Designing a minibinder against a ChrR-like cupin domain-containing protein

The site on this ChrR-like cupin domain-containing protein poses a problem of mixed chemistry. A helix exposes leucine, alanine and tyrosine side chains, while charged and polar groups lie along it and on the neighboring strand and loops. A binder has to cover the nonpolar surface while accommodating groups that are costly to strip of water. All complexes described here are models, and the binding outcomes are predicted from them rather than measured.

The target sequence is: MSNAIVSKALEAIARHVGVEDSPWIPNHLFPGVEFRLLQADVKRGFHVMAGRLPGDLGVEIHRHTGPVQMFTLAGAWKYLEHEFVNRAGSYLYEPVDSVHTFHVLPGDEITETLSVVHGDTEYLDEDGKVVKRSNAALTLANYYASCEQAGVPRSNAILL

The starting binder, 83 residues long, is: SDDDDDDDDLSKSDRFILRGVLEILNDYKKRPPSDPDLAEILAAVIEAAFDDKVKKQIIKIAKAFDLSEDIIEQLEEVLRKDD

Predicted structure:
């Protein structure tokens, strides 16, 4: 194997975000929710986020324009449209154009999730019309404002 | 009057997002203006915004931060495509 091939591979370095580098921040747009923004890649159109969600939290019906990968680390939540319940160890894959209504089960236990979200999240009214949108860039703007409001410095490990 | 009031009827969530945009631009002022990712971030926030008032506020803020004419033109082009 040539030295040029090995040298090229060594230019790609792993990126690491520990909990000490990315503290839990109150999410101003979702009272009672805390989050860590681990990665926001606006050019590729995705973000990686950890969430701490209180019991009975609901998120109105929405559509994902890209795939979503959800990992559940603690607690329990479900989509109202499905019978299954996500608990610690659950993996959920959401295909392009999936539509659902998110709900954390009642109780005092905090639900903790990790998600990789591609594309836009489109929030729908009763007629299926998009009335609000989110994406990696809006999530990044919310993260900046949330850090400023909480008096917490931004993580150095977040990709922009 | 025919003056455009730039913060009329903005929701609390819209104001919070604009506050985040300001913080992104403050980081930009600490770095050279040759960072193309800043223009893409601002354009993506504009494209996601539904309210024309929010879109106009982002452009107004970008101009107040003396971003290059090329960046401002890119952002204004995004606004025109939503029409």
């Amino acid at each position: 194997m040539s030295n040029a091939i090995v040298s090229k591979a060594l230019e790609a370095i792993a990126r690491h975000v520990g909990v000490e580098d990315s503290p839990w921040i109150p999410n101003h747009l979702f009272p009672g929710v805390e989050f860590r923004l681990l990665q926001a890649d606006v050019k590729r159109g995705f973000h990686v986020m950890a969430g701490r969600l209180p019991g009975d939290l609901g998120v109105e019906i929405h559509r994902h324009t890209g795939p979503v990968q959800m990992f559940t680390l603690a607690g329990a939540w479900k989509y109202l449209e499905h019978e299954f319940v996500n608990r610690a160890g659950s993996y959920l894959y959401e295909p392009v154009d999936s539509v659902h209504t998110f709900h954390v089960l009642p109780g005092d236990e905090i639900t903790e999730t990790l998600s990789v979200v591609h594309g836009d999240t489109e929030y729908l009214d009763e007629d299926g019309k998009v009335v609000k949108r989110s994406n990696a860039a809006l999530t990044l703007a919310n993260y900046y404002a949330s850090c400023e409001q909480a008096g917490v410095p931004r993580s150095n490990a977040i990709l922009l | 009057s025919d003056d455009d009031d730039d913060d009329d009827d903005l929701s609390k969530s819209d104001r919070f997002i604009l506050r985040g945009v300001l913080e992104i631009l403050n980081d930009y002022k600490k770095r050279p203006p040759s960072d193309p990712d800043l223009a893409e971030i601002l354009a993506a926030v504009i494209e996601a915004a539904f309210d024309d008032k929010v879109k106009k506020q982002i452009i107004k803020i970008a101009k107040a931060f003396d971003l290059s004419e090329d960046i401002i033109e890119q952002l204004e082009e995004v606004l025109r495509k939503d029409d």

The binder faces the site with its first two helices and a loop. Each mutant is compared with the parent, meaning the best design up to that point.

Mutant 1. Asp27 to Asn together with Glu47 to Ala is expected to reduce affinity greatly. In the parent, Asp27 on the binder's first helix lies against target Tyr144, hydrogen bonds to it and forms a salt bridge with target Arg154. Glu47, on the second helix, only grazes target Arg133. The mutant cannot be placed reliably on the target, so its contacts are unknown. Asparagine keeps the shape of aspartate but lacks its charge, making loss of the salt bridge a plausible cause, although the two mutations cannot be separated. The starting design remains the parent.

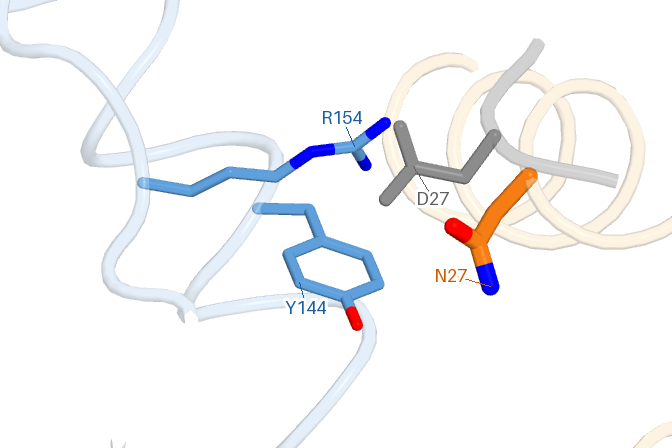
Asp27 to Asn beside target Tyr144 and Arg154, with the old side chain gray, the new one orange and target residues blue, as in all close-ups. Throughout, dashed lines are the polar contacts of just the one model drawn; the text counts only contacts that most of the models share.

Mutant 2. Gly20 to Val with Ala44 to Arg is predicted to be strongly deleterious. Binder Gly20, in the first helix, makes glancing contact with target Ala141, Tyr144 and Ala145, and binder Ala44, in the second, sits similarly by target Val42, Asn135 and Ala137. The mutant yields no dependable model of the complex. Light contact from a small residue need not mean spare room, and either larger side chain could hold the surfaces apart. Neither mutation is kept.

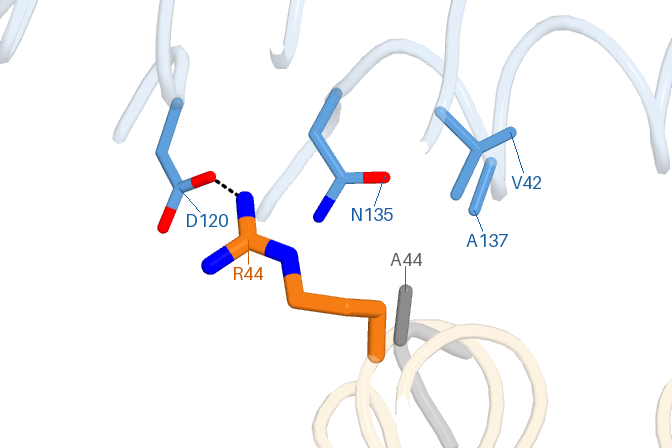
Ala44 to Arg near target Val42, Asp120, Asn135 and Ala137.

Mutant 3. The combination of Ala44 to Gly and Val78 to Ala is computed to be favorable. Where binder Ala44 only brushed the target, Gly44 makes a backbone hydrogen bond to target Asn135. Removing the methyl group may let the main chain approach this loop more closely. Position 78, in the binder's fourth helix, has no persistent target contact as either residue. Gly44 is therefore the likelier contributor, though it is not tested alone. Both mutations pass into the new parent.

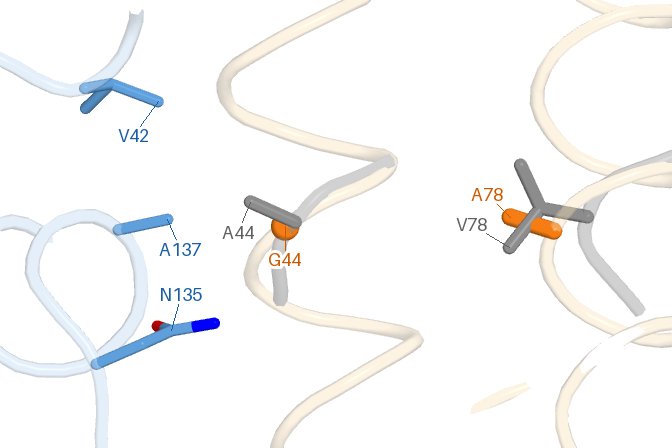
Ala44 to Gly and Val78 to Ala, with target Val42, Asn135 and Ala137.

Mutant 4. Arg31 to Lys is predicted to be neutral. Arg31, in a binder loop, lies near the like charge of target Arg154, whereas Lys31 has no lasting contact with the target. Relieving that proximity brings no evident gain, perhaps because repulsion between flexible side chains is weak when water screens it. The parent keeps Arg31.

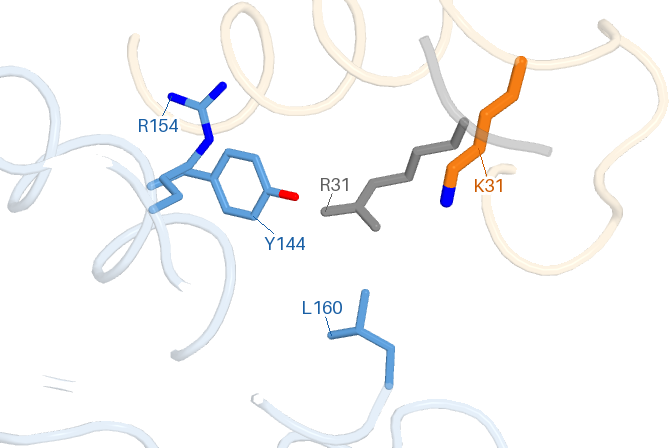
Arg31 to Lys, shown with target Tyr144, Arg154 and Leu160.

Mutant 5. Glu23 to Leu is expected to enhance affinity. On the binder's first helix, Glu23 rests against target Tyr144 and Glu148, bringing its carboxylate close to that of Glu148. Leu23 lies against the same residues without the charge. The gain probably comes from removing repulsion within the packed interface and giving the tyrosine ring a nonpolar neighbor. It comes despite the loss of a hydrogen bond from binder Arg19 to target Gln149. This mutant becomes the parent.

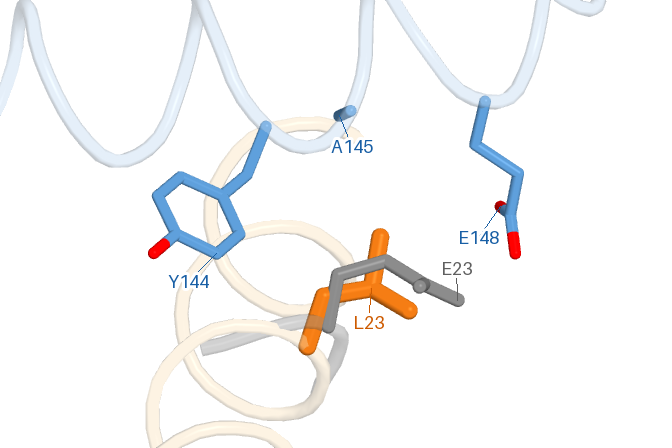
Glu23 to Leu beside target Tyr144, Ala145 and Glu148.

Mutant 6. Ile24 to Val is computed to be unfavorable. Binder Ile24, also on the first helix, covers target Leu140, Ala141 and Tyr144. Valine, one carbon smaller, still reaches Leu140 and Tyr144 but loses Ala141. Binder Ile17 gains contact with target Leu29, apparently without making up the difference. The result suggests that this nonpolar patch needs the reach of isoleucine, which is retained.

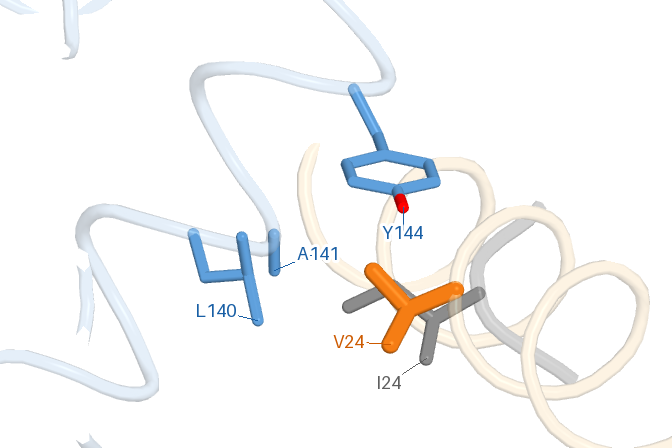
Ile24 to Val against target Leu140, Ala141 and Tyr144.

Mutant 7. Pairing Ile17 to Phe with Gly20 to Asp is expected to reduce affinity sharply. The parent's Ile17 fits against target Leu138 and Asn142, and Gly20 lies a turn farther along the same binder helix, facing target Ala141, Tyr144 and Ala145. No trustworthy binding arrangement emerges for the mutant. A rigid ring may not fit where isoleucine did, and aspartate would press both volume and charge against a largely nonpolar surface. Either could be responsible, and neither is carried forward.

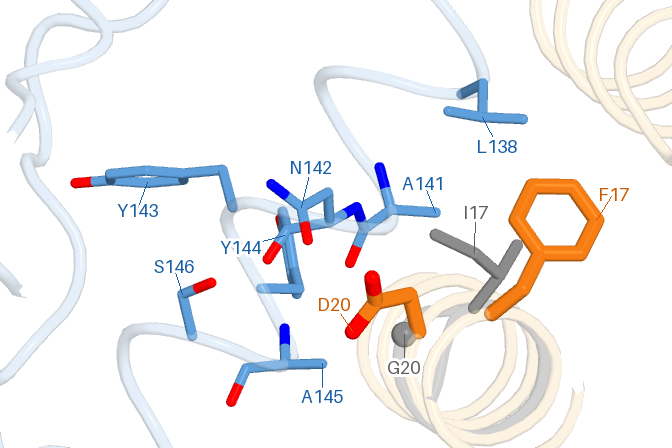
Ile17 to Phe and Gly20 to Asp, laid onto the parent's pose beside target Leu138 and the stretch from Ala141 to Ser146.

Mutant 8. Asp37 to Tyr is predicted to be deleterious. Asp37, on the binder's second helix, formed a salt bridge with target Lys43 in the starting design but has no regular target contact in the present parent. Tyr37 settles against target Lys43 and Leu160, so the contacts do not explain the loss. One possibility is that aspartate helps stabilize the beginning of its helix, as acidic residues often do. Asp37 stays.

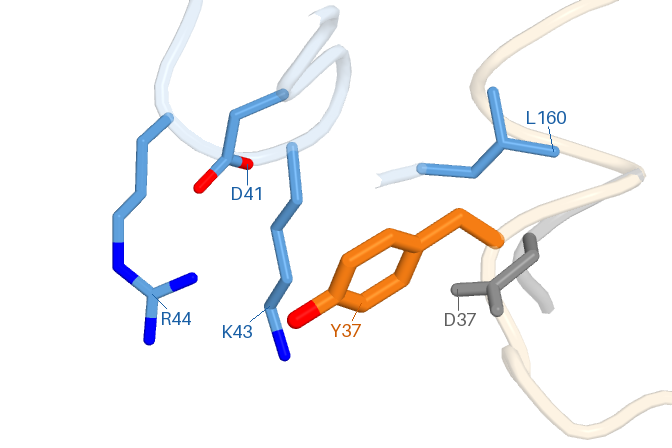
Asp37 to Tyr near target Asp41, Lys43, Arg44 and Leu160.

Mutant 9. Gly20 to Arg is computed to be highly unfavorable. The close approach of binder Gly20 to target Ala141, Tyr144 and Ala145 gives way to a complex that cannot be modeled with confidence. Here the change at position 20 is enough by itself. The valine and aspartate mutants fared similarly, although each carried another mutation. Since these side chains are positive, nonpolar and negative, their shared bulk is the simplest explanation: the two helices seem to meet too closely to admit them. Glycine is retained.

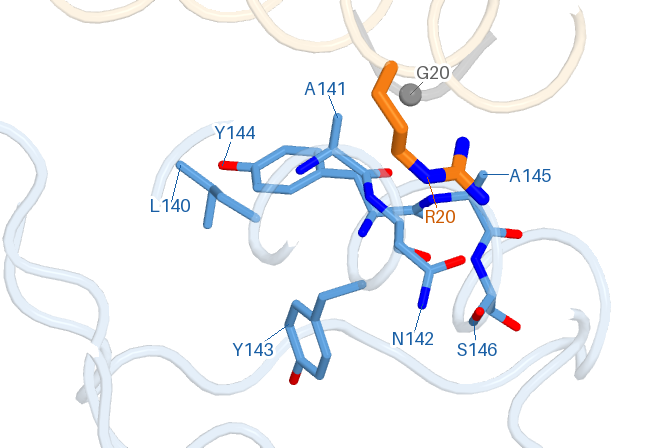
Gly20 to Arg, laid onto the parent's pose beside target residues Leu140 through Ser146.

Mutant 10. Ile41 to Met is expected to leave affinity about the same. From the binder's second helix, Ile41 nestles against target Val42 and Leu140, while Met41 only skims target Val42 and Ala137. The looser contact carries no clear penalty, suggesting that this position tolerates some variation in nonpolar shape. The parent is unchanged.

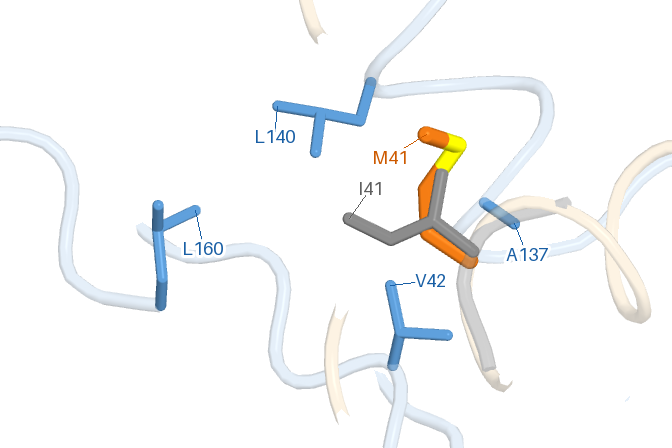
Ile41 to Met among target Val42, Ala137, Leu140 and Leu160.

Mutant 11. Phe16 to His is predicted to be neutral. Phe16, early in the binder's first helix, lies against target His28, Ala145, Ser146 and Gln149. His16 keeps His28, Ala145 and Ser146, trades Gln149 for target Leu29 and Asn142, and hydrogen bonds to Asn142 and Ser146. The new bonds may simply repay the cost of taking a polar ring out of water. Either ring appears to suit this partly polar surface, and Phe16 remains.

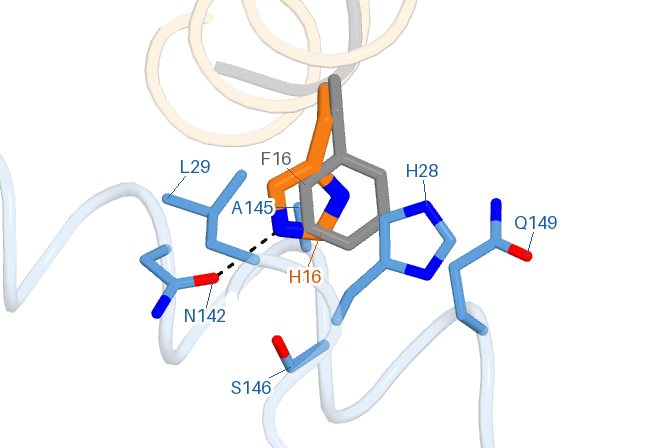
Phe16 to His with target His28, Leu29, Asn142, Ala145, Ser146 and Gln149.

Mutant 12. Leu23 to Met combined with Phe50 to Arg is expected to reduce affinity. Binder Met23 contacts target Tyr144 and Glu148 just as leucine does. The more visible change is in the loop after the binder's second helix, where Phe50 lies along target Val130, Val131, Lys132 and Arg133. Arg50 gives up that packing and brings a positive charge near Arg133. Repulsion there may contribute, but a cost from methionine cannot be excluded. Both mutations are dropped.

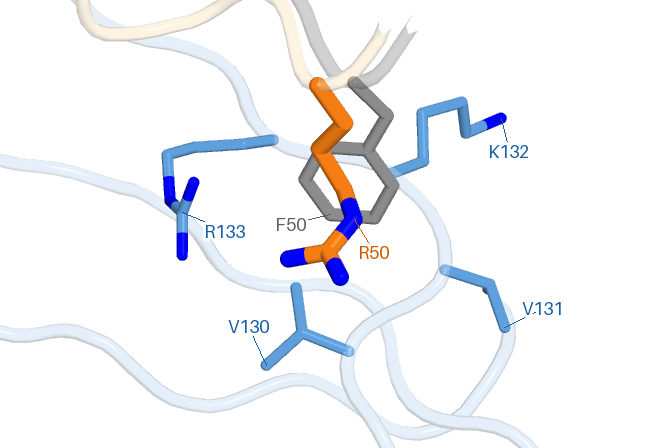
Phe50 to Arg beside target Val130, Val131, Lys132 and Arg133.

Mutant 13. Phe50 to Lys is computed to make little difference. Binder Lys50 also forfeits the ring's packing along the target strand, but it hydrogen bonds to the backbone of target Val130, which may compensate. Thus neither losing the ring nor adding a positive charge is necessarily costly here. If arginine contributed to the previous loss, the placement of its charge is the likelier reason. The parent keeps Phe50.

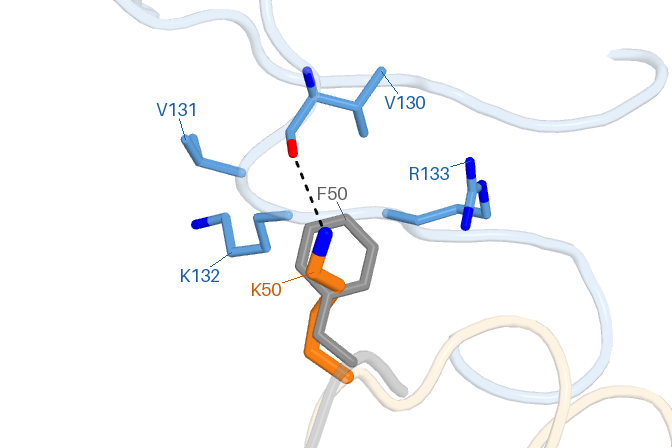
Phe50 to Lys alongside target Val130, Val131, Lys132 and Arg133.

Mutant 14. Arg19 to Lys is predicted to be deleterious. Arg19, on the binder's first helix, forms a salt bridge with target Glu148. Lys19 still touches that glutamate but no longer makes the bridge. Charge alone seems insufficient, and arginine's longer reach and broad guanidinium group probably meet the carboxylate better. Arg19 is retained.

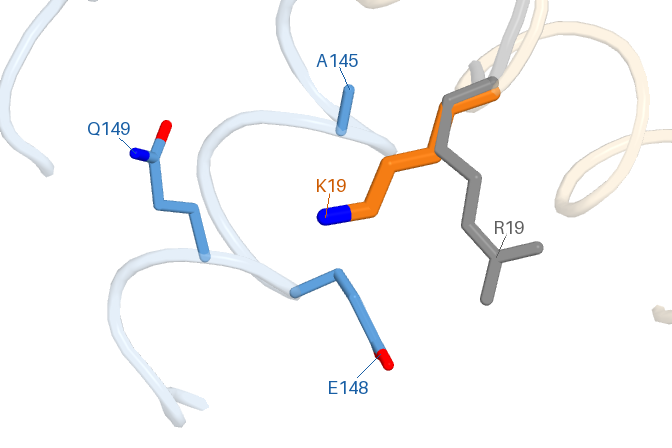
Arg19 to Lys near target Ala145, Glu148 and Gln149.

Mutant 15. Ala43 to Ile together with Val45 to Ile is expected to enhance affinity. Both lie in the binder's second helix, but position 43 has no sustained target contact before or after. The parent's Val45 rests on target Ala137, and Ile45 extends to target Leu138 as well, restoring a contact present in the starting design. Fuller coverage of this nonpolar surface is a reasonable explanation, though Ile43 could help indirectly through the binder's own structure. Both mutations are kept.

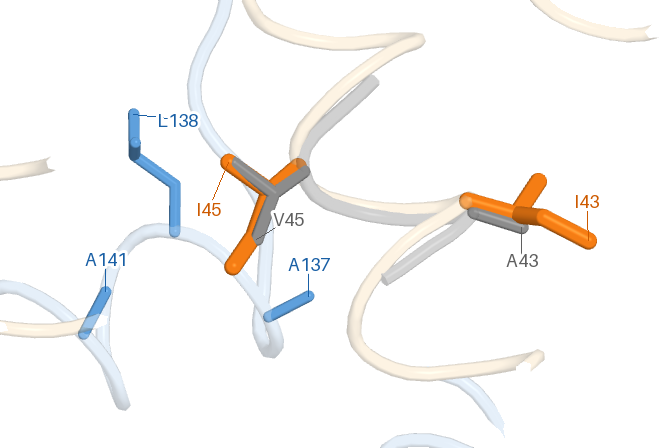
Val45 to Ile and Ala43 to Ile, with target Ala137, Leu138 and Ala141.

Mutant 15 is the best design overall. It carries Glu23 to Leu, Ala43 to Ile, Ala44 to Gly, Val45 to Ile and Val78 to Ala. Its interface is modeled with confidence, and its predicted binding is far better than that of the starting design.

The final sequence is: SDDDDDDDDLSKSDRFILRGVLLILNDYKKRPPSDPDLAEILIGIIEAAFDDKVKKQIIKIAKAFDLSEDIIEQLEEALRKDD

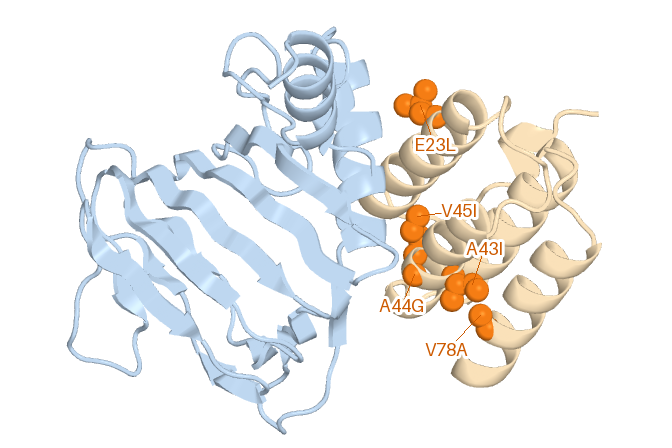
The whole final complex, with the target pale blue, the binder pale orange and the side chains that differ from the start shown as orange spheres.

For this target, the predictions favor a close nonpolar fit along the helix running from Ala137 to Gln149. On the binder, that means Gly20 at the closest approach, Leu23 against target Tyr144, and Ile24 over target Leu140, Ala141 and Tyr144. Binder Ile17 and Ile45 cover target Leu138, while Gly44 offers its backbone to target Asn135, although none of these three is tested alone. The modeled salt bridges to preserve join binder Arg19 to target Glu148 and, on less direct evidence, binder Asp27 to target Arg154. Other binder positions allow more choice: either tested ring at 16, isoleucine or methionine at 41, and phenylalanine or lysine at 50. The predictions argue most strongly against bulk at position 20, and also against an acid at 23, valine at 24, lysine at 19 and tyrosine at 37.